How does a small helical protein hold on to a surface that asks for several kinds of chemistry at once? Our target, a polymerase nucleotidyl transferase domain-containing protein from Lachnospiraceae, presents an acidic helix, strands with small polar side chains, and an aromatic patch. Covering it means matching charges and burying nonpolar surface without stranding polar groups. All structures and binding effects here are computed with a model, and none is measured.

Target sequence: MDKKLVLRRFADDVINLLGTSLVKIILYGSYARGDFHENSDMDVMILTSLDDDGIRKIENSVYDIASDYELSENVHISVSIKNIDHFNYWLGALPYYDNVEKEGIVLVG

Starting design: SRERRLRRRLEMMMRFFEHLVDTYETAKRKKLDNADPLKAMVLELYDEAVDLFEEFAGGDADPDEVDALEDKMERYRRRLQ

Predicted complex (target, then binder):
């Protein structure tokens, strides 16, 4: 299956799981920059309105979704799940978040 | 499987943790105002990583993989002191 289509389906599964608590899904890293190679992961950040306790309750379900695509399609999705206010607070101070903001492609949001 | 899921969580958490430690050390060296909040976040994340590591190590994980990860976590812990 085309990796772009897998990523779209992954995003749809996350929408179904998180509902109104989902704020954004951002593709970043080598696939967003276009400098990926055969073994590169697709790096995805999920920004949610859930607090840390809420994230802990759903994160295993998100990781299960990503793992299923790895098994069925041989597409490796590396998922990071962050609270939207936490992400915005640290923008400008964390190069990791700055790179997501600078190079990221918004898939949802 | 549970082991694959734990490995993935730990890998992503460690990747973020490594970036945070580097950011904290820079903030500390430059005496930036956000050094104390960064240290607090790094220490909290380290505690979470330890909990996840113990769950991973307590399962069916490869002992050599467990040992390598433990050594890595200890090296980062020493940098925080």
């Amino acid at each position: 299956m085309d990796k772009k289509l897998v990523l779209r389906r992954f995003a749809d599964d996350v929408i179904n799981l998180l509902g109104t608590s989902l704020v954004k899904i951002i593709l970043y890293g080598s696939y967003a920059r276009g400098d990926f190679h055969e073994n590169s992961d697709m790096d995805v950040m999920i920004l949610t309105s859930l607090d840390d306790d809420g994230i802990r309750k759903i994160e295993n379900s998100v990781y299960d979704i990503a793992s299923d695509y790895e098994l069925s399609e041989n597409v490796h999705i590396s998922v990071s799940i962050k609270n939207i206010d936490h992400f915005n607070y640290w923008l400008g101070a964390l190069p990791y978040y700055d790179n997501v903001e600078k190079e990221g492609i918004v898939l949802v949001g | 499987s549970r082991e694959r899921r734990l490995r993935r969580r730990l890998e992503m958490m460690m990747r973020f943790f490594e970036h945070l430690v580097d950011t904290y050390e820079t903030a500390k060296r430059k005496k930036l105002d956000n050094a104390d909040p960064l240290k607090a976040m790094v220490l909290e994340l380290y505690d979470e990583a330890v909990d996840l590591f113990e769950e991973f190590a307590g399962g069916d994980a490869d002992p050599d993989e467990v040992d390598a990860l433990e050594d890595k976590m200890e090296r980062y812990r020493r940098r925080l002191q």

We begin with an 81-residue minibinder. Arginines on its first helix face the target's acidic residues, while F16, L20 and part of its second helix meet the target's aromatic patch. Each mutant is made from the best design so far and compared with it.

## D51E/V66I

D51E/V66I is computed to be neutral, so the starting design stays. These conservative mutations lie in the binder's second and third helices, and neither position holds a steady target contact before or after.

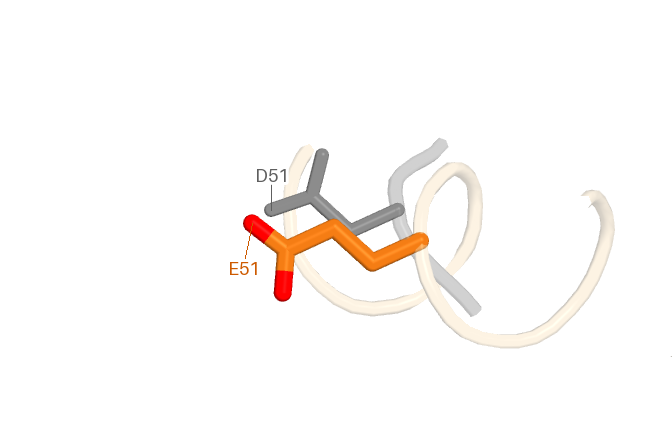
D51E, with no target residue near enough to draw; close-ups show old side chains in gray, new ones in orange and target residues in blue. Each close-up shows one of several predicted models, with close polar atoms joined by dashes; the discussion ignores those that don't recur across predictions.

## P37H/E48M

P37H/E48M is computed to be strongly unfavorable and is dropped. In the second helix, P37 rests on the target's W90, while E48 only grazes the target's R56. The mutant has no reliable pose, so we cannot say which change matters.

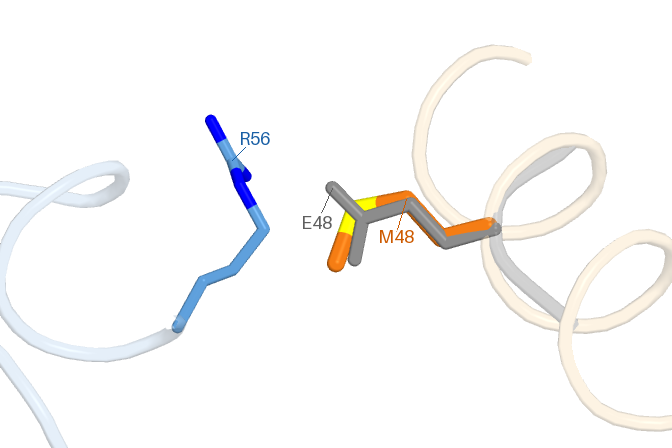
E48M near the target's R56, with the mutant overlaid on the earlier pose.

## R8Y/F16W

With R8Y/F16W, the computed effect is neutral, and neither mutation is kept. Position 8 trades salt bridges to the target's D41 and E70 for packing on Y63, A66 and H76 and a hydrogen bond to the I77 backbone. Tryptophan at 16 keeps the target's K82, Y96 and Y97 but loses L94. The effects might cancel, or both might be small.

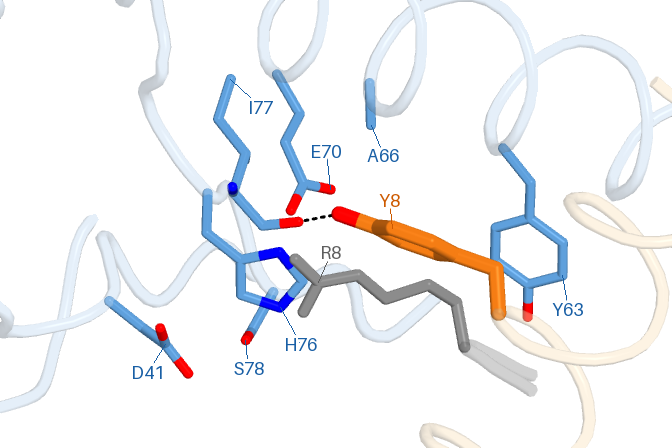
R8Y among the target's D41, Y63, A66, E70, H76 and I77.

## R4M/R9I

R4M/R9I is computed to be highly unfavorable, and we discard it. These first-helix arginines form salt bridges, R4 with the target's E70 and R9 with its E59. No dependable pose remains, plausibly because nonpolar replacements leave those acids without partners.

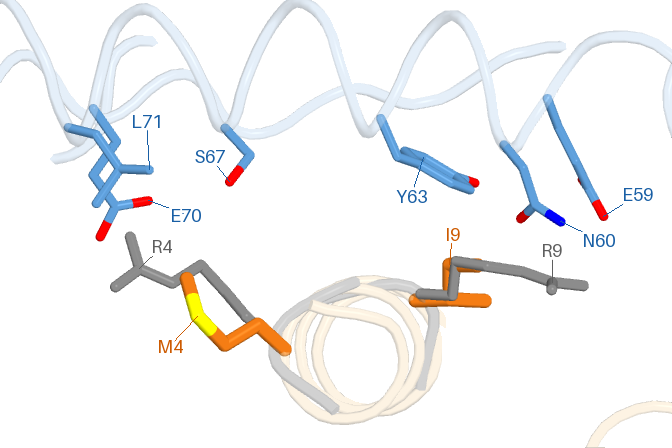
R4M/R9I overlaid on the earlier pose, near the target's E59, Y63, E70 and L71.

## R4S/L38F

The pair R4S/L38F is computed to be very unfavorable and is set aside. Serine lacks the charge and reach of R4 toward the target's E70 and L71, and phenylalanine may crowd the target's W90, where L38 packs. With the pose uncertain, both explanations are guesses.

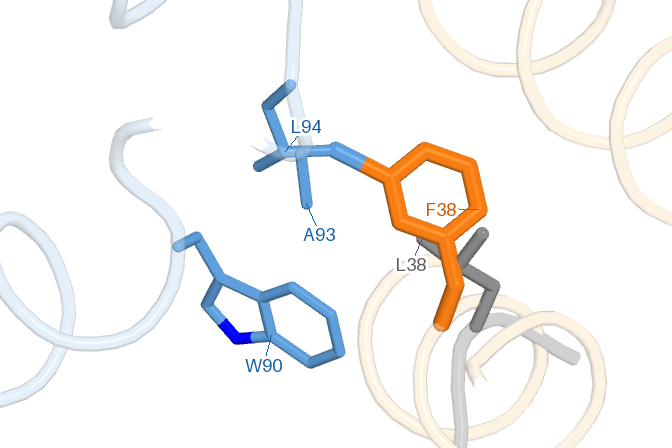
L38F beside the target's W90, A93 and L94.

## R9H/L20F

R9H/L20F is computed to be unfavorable, leaving the starting design in place. Histidine, short and mostly uncharged, is probably a poor substitute in the salt bridge to the target's E59. Phenylalanine adds bulk where L20 meets the target's L94. The model cannot place this mutant with confidence.

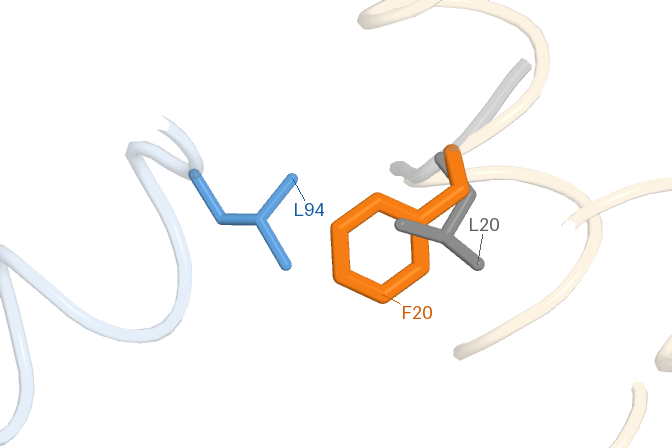
L20F by the target's L94, with the mutant overlaid on the earlier pose.

## R8Y/R9K

R8Y/R9K is computed to be favorable and becomes the best design so far. Y8 gives up the arginine's salt bridges to lie against the target's Y63 and A66, hydrogen bonding to the I77 backbone. K9 preserves the arginine's contacts with the target's E59, N60 and Y63. Tyrosine seems suited to a spot offering both nonpolar surface and a polar partner, but neither mutation is tested alone.

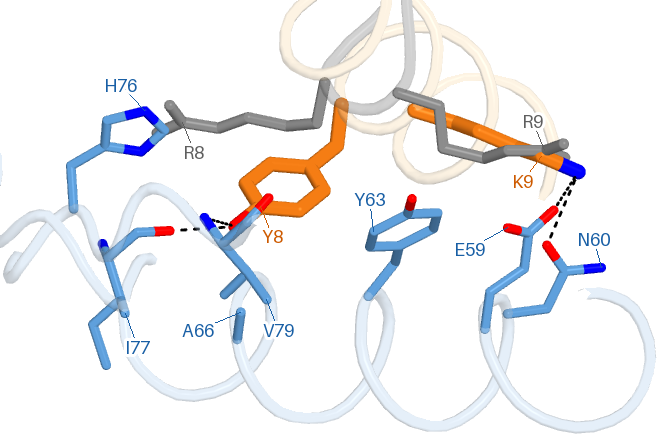
R8Y/R9K with the target's E59, N60, Y63, A66 and I77.

## M12D

On its own, M12D is computed to be favorable, and we carry it forward. Methionine lies on the target's strand at S78 and V79. Aspartate instead hydrogen bonds to S80 and forms a salt bridge with K82, while the binder's E11 gains a hydrogen bond to the target's S78. This stretch of strand apparently prefers a short polar partner.

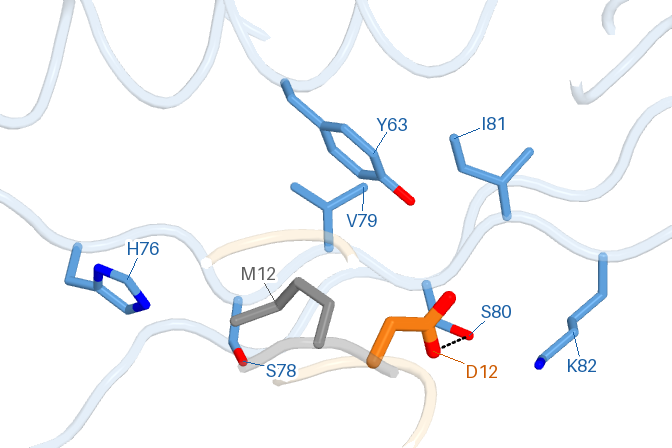
M12D against the target's S78, V79, S80 and K82.

## R5K

R5K is computed to be strongly unfavorable, so arginine stays. Lysine retains both the packing on the target's N60 and the salt bridge to D64. Farther along the helix, E11 loses contacts with the target's H76 and S78, suggesting a small shift, but the contacts do not really explain so large a penalty.

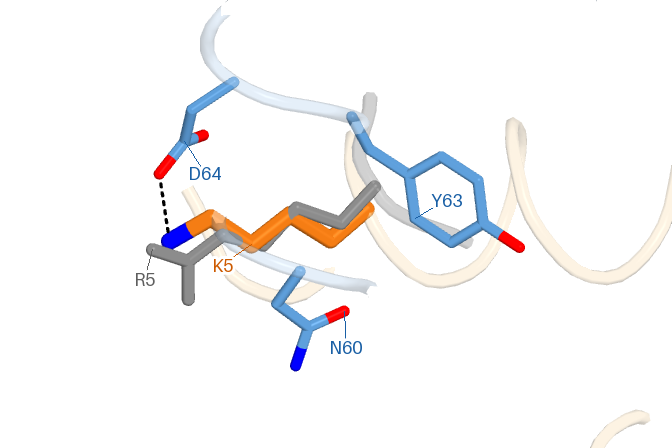
R5K next to the target's N60, Y63 and D64.

## R15M/F16M

For R15M/F16M, the change is computed to be very unfavorable, and we keep neither. M15 packs on the target's Y28 and Y96 but loses the arginine's hydrogen bond to S78. M16 still touches the target's Y96 and adds Y97. Flexible nonpolar chains may be poor replacements for a hydrogen bond donor and a rigid ring.

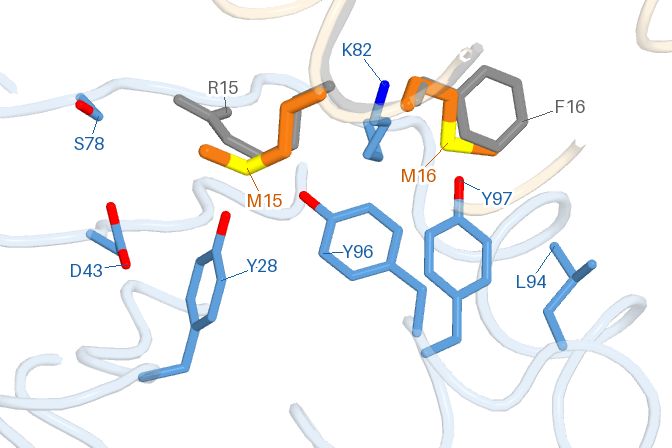
R15M/F16M among the target's Y28, D43, S78, Y96 and Y97.

## R4Y/E11R

R4Y/E11R is computed to be highly unfavorable and is dropped. Y4 still touches the target's S67 and L71 but forfeits the salt bridge to E70. Reversing the charge at 11 might look attractive, since E11 sits near the target's D41. Yet R11 finds no steady partner, and the hydrogen bonds to the target's H76 and S78 disappear.

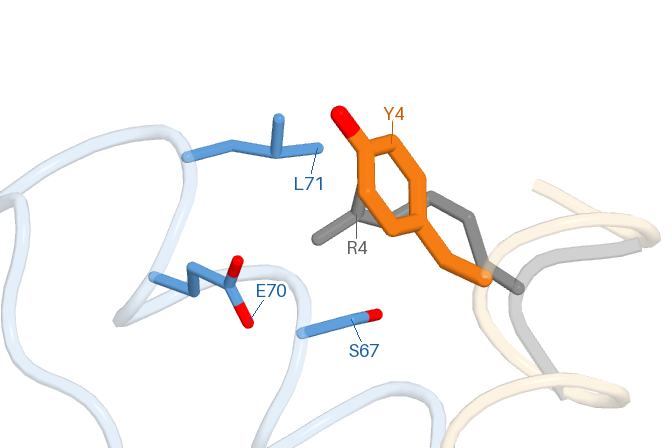
R4Y beside the target's S67, E70 and L71.

## H19F/L20Y

H19F/L20Y is computed to be strongly unfavorable and goes no further. F19 packs on the target's Y96 as histidine does, and Y20 rests on the target's L94, which leucine only brushes. These contacts leave the outcome unexplained.

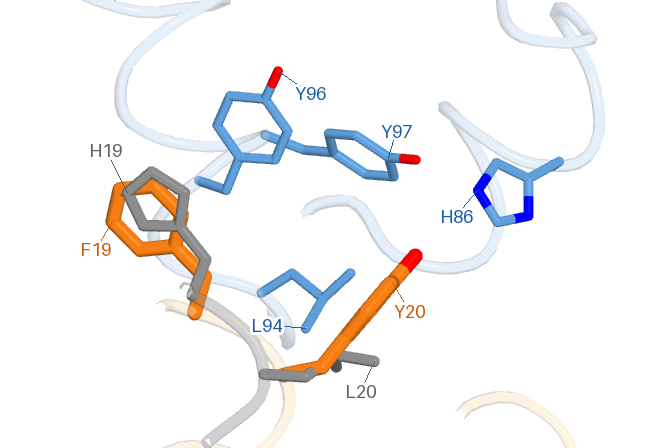
H19F/L20Y near the target's H86, L94, Y96 and Y97.

## N34W/M73V

The double mutant N34W/M73V is computed to be favorable, and both mutations join the best design so far. In the second helix, N34 has no steady target contact, whereas tryptophan lays its broad ring on the target's W90 and A93. Nearby, L38 gains the target's L94, although D12 loses its salt bridge to the target's K82. Position 73, in the third helix, stays off the interface. Added nonpolar burial is the likely explanation, though N34W is not tested separately.

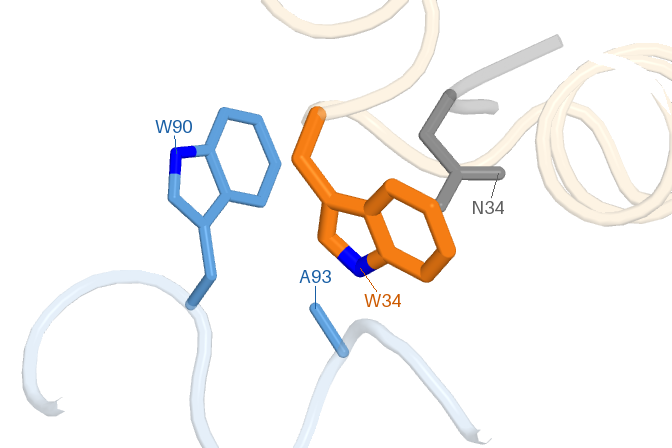
N34W with the target's W90 and A93.

## K9Y/L38A

K9Y/L38A is computed to be very unfavorable, and we discard it. Y9 still packs on the target's E59 and Y63 but cannot form the salt bridge. A38 keeps the target's W90 and loses L94. Either the missing charge or the reduced packing could be responsible.

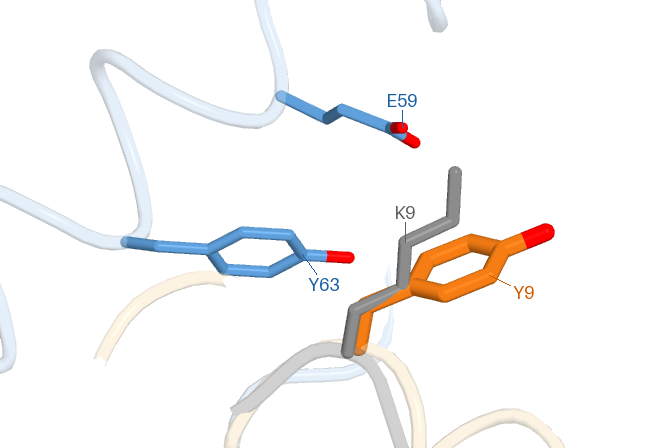
K9Y beside the target's E59 and Y63.

## V42F

The single mutation V42F is computed to be highly unfavorable, so valine stays. V42, in the second helix, has no steady target contact, yet the mutant lacks a credible pose. Perhaps the large ring disturbs the packing of the binder's own helices.

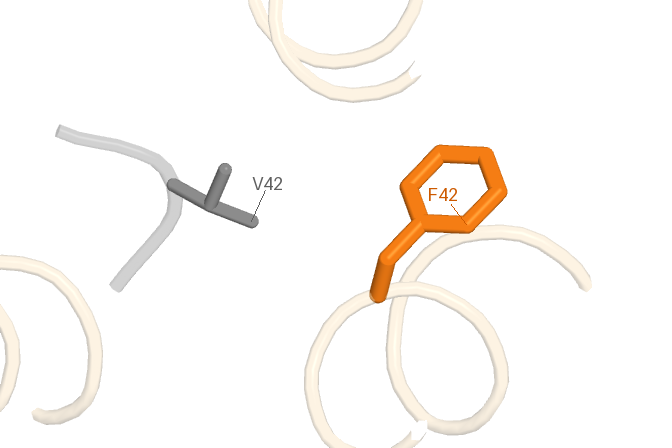
V42F overlaid on the earlier pose, with no target residue near enough to draw.

## D12L/L38V

D12L/L38V is computed to be strongly unfavorable and is set aside. L12 packs on the target's Y63, S78 and V79 but gives up the hydrogen bond to S80, while V38 no longer reaches the target's L94. The result fits a polar preference at 12, although the shorter side chain at 38 may contribute.

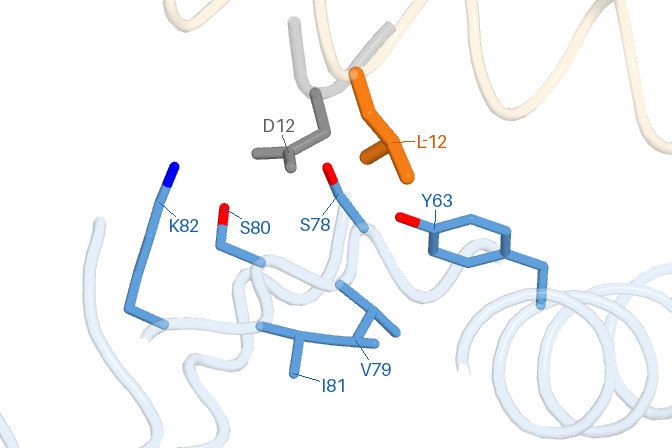
D12L among the target's Y63, S78, V79 and S80.

## F17A/D36E

F17A/D36E is computed to be unfavorable and is not kept. Neither position has a steady target contact in either form, but the binder's R15 loses its salt bridge to the target's D43. Removing the ring at 17 may loosen the support for the first helix.

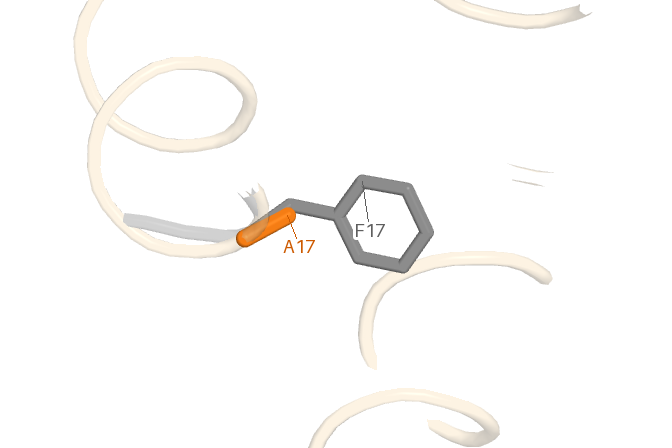
F17A, with no target residue close enough to show.

## R15K/L45T

R15K/L45T is computed to make little difference, so the best design so far stands. Lysine keeps the salt bridge to the target's D43 and the hydrogen bonds to Y28 and S78, and packs on Y96 instead of hydrogen bonding to it. Position 45 stays clear of the target. Either positive side chain appears to serve at 15.

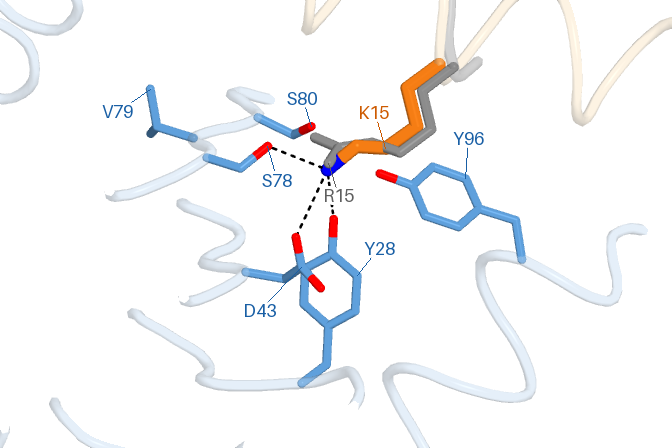
R15K among the target's Y28, D43, S78 and Y96.

## E11A/F16N

E11A/F16N is computed to be very unfavorable and is dropped. Alanine removes the group that hydrogen bonds to the target's H76, and asparagine removes the ring lying against the target's K82, Y96 and Y97. No trustworthy pose remains to tell these losses apart.

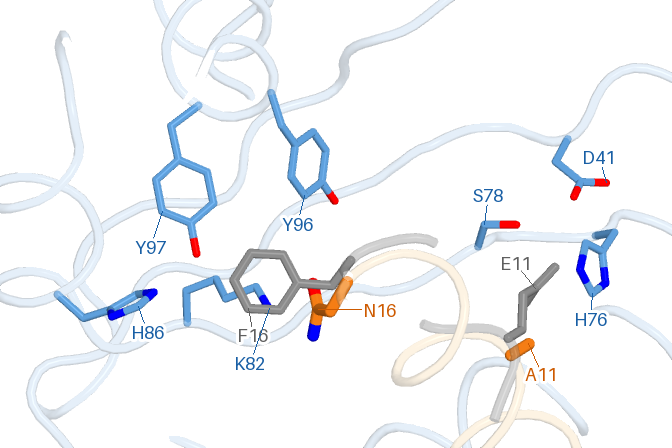
E11A/F16N near the target's D41, H76, K82, Y96 and Y97.

## What this target wants

The best design overall carries R8Y/R9K/M12D/N34W/M73V. It is computed to be far more favorable than the start, with a confidently predicted interface.

Final design: SRERRLRYKLEDMMRFFEHLVDTYETAKRKKLDWADPLKAMVLELYDEAVDLFEEFAGGDADPDEVDALEDKVERYRRRLQ

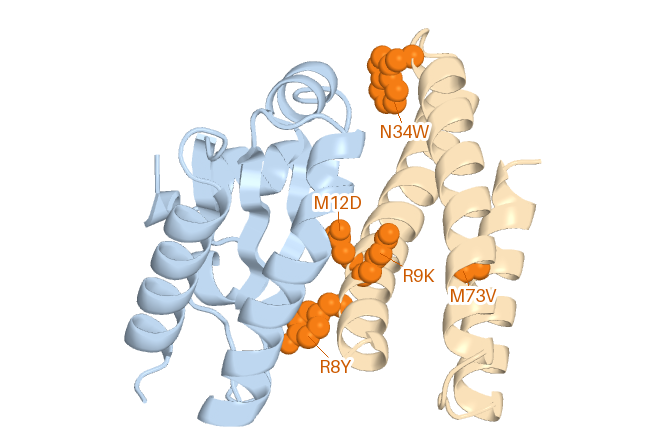
The whole final complex, with the target in pale blue, the binder in pale orange and side chains that differ from the start as orange spheres.

Along the target's acidic helix, the predictions favor positive binder residues: R4 facing E70, arginine specifically at 5 facing D64, and K9 facing E59. Among them, Y8 supplies a ring against the target's Y63 and A66, along with hydrogen bonds.

Across the strands, they favor polar partners: E11 for the target's H76, D12 for its S80, and arginine or lysine at 15 for its D43, Y28 and S78. At the aromatic patch, they favor nonpolar packing, with F16 on the target's Y96 and Y97, W34 on its W90 and A93, and L38 spanning its W90 and L94.

The predictions discourage removing charge at 4, 9 or 15, a nonpolar residue at 12, replacing E11 or L38, larger aromatic residues at 19 and 20, and shrinking F16. Much of this evidence comes from paired mutations, so individual preferences are tentative. Even away from the interface, they argue against enlarging V42 and, less firmly, trimming F17, which may hold the binder's helices in place.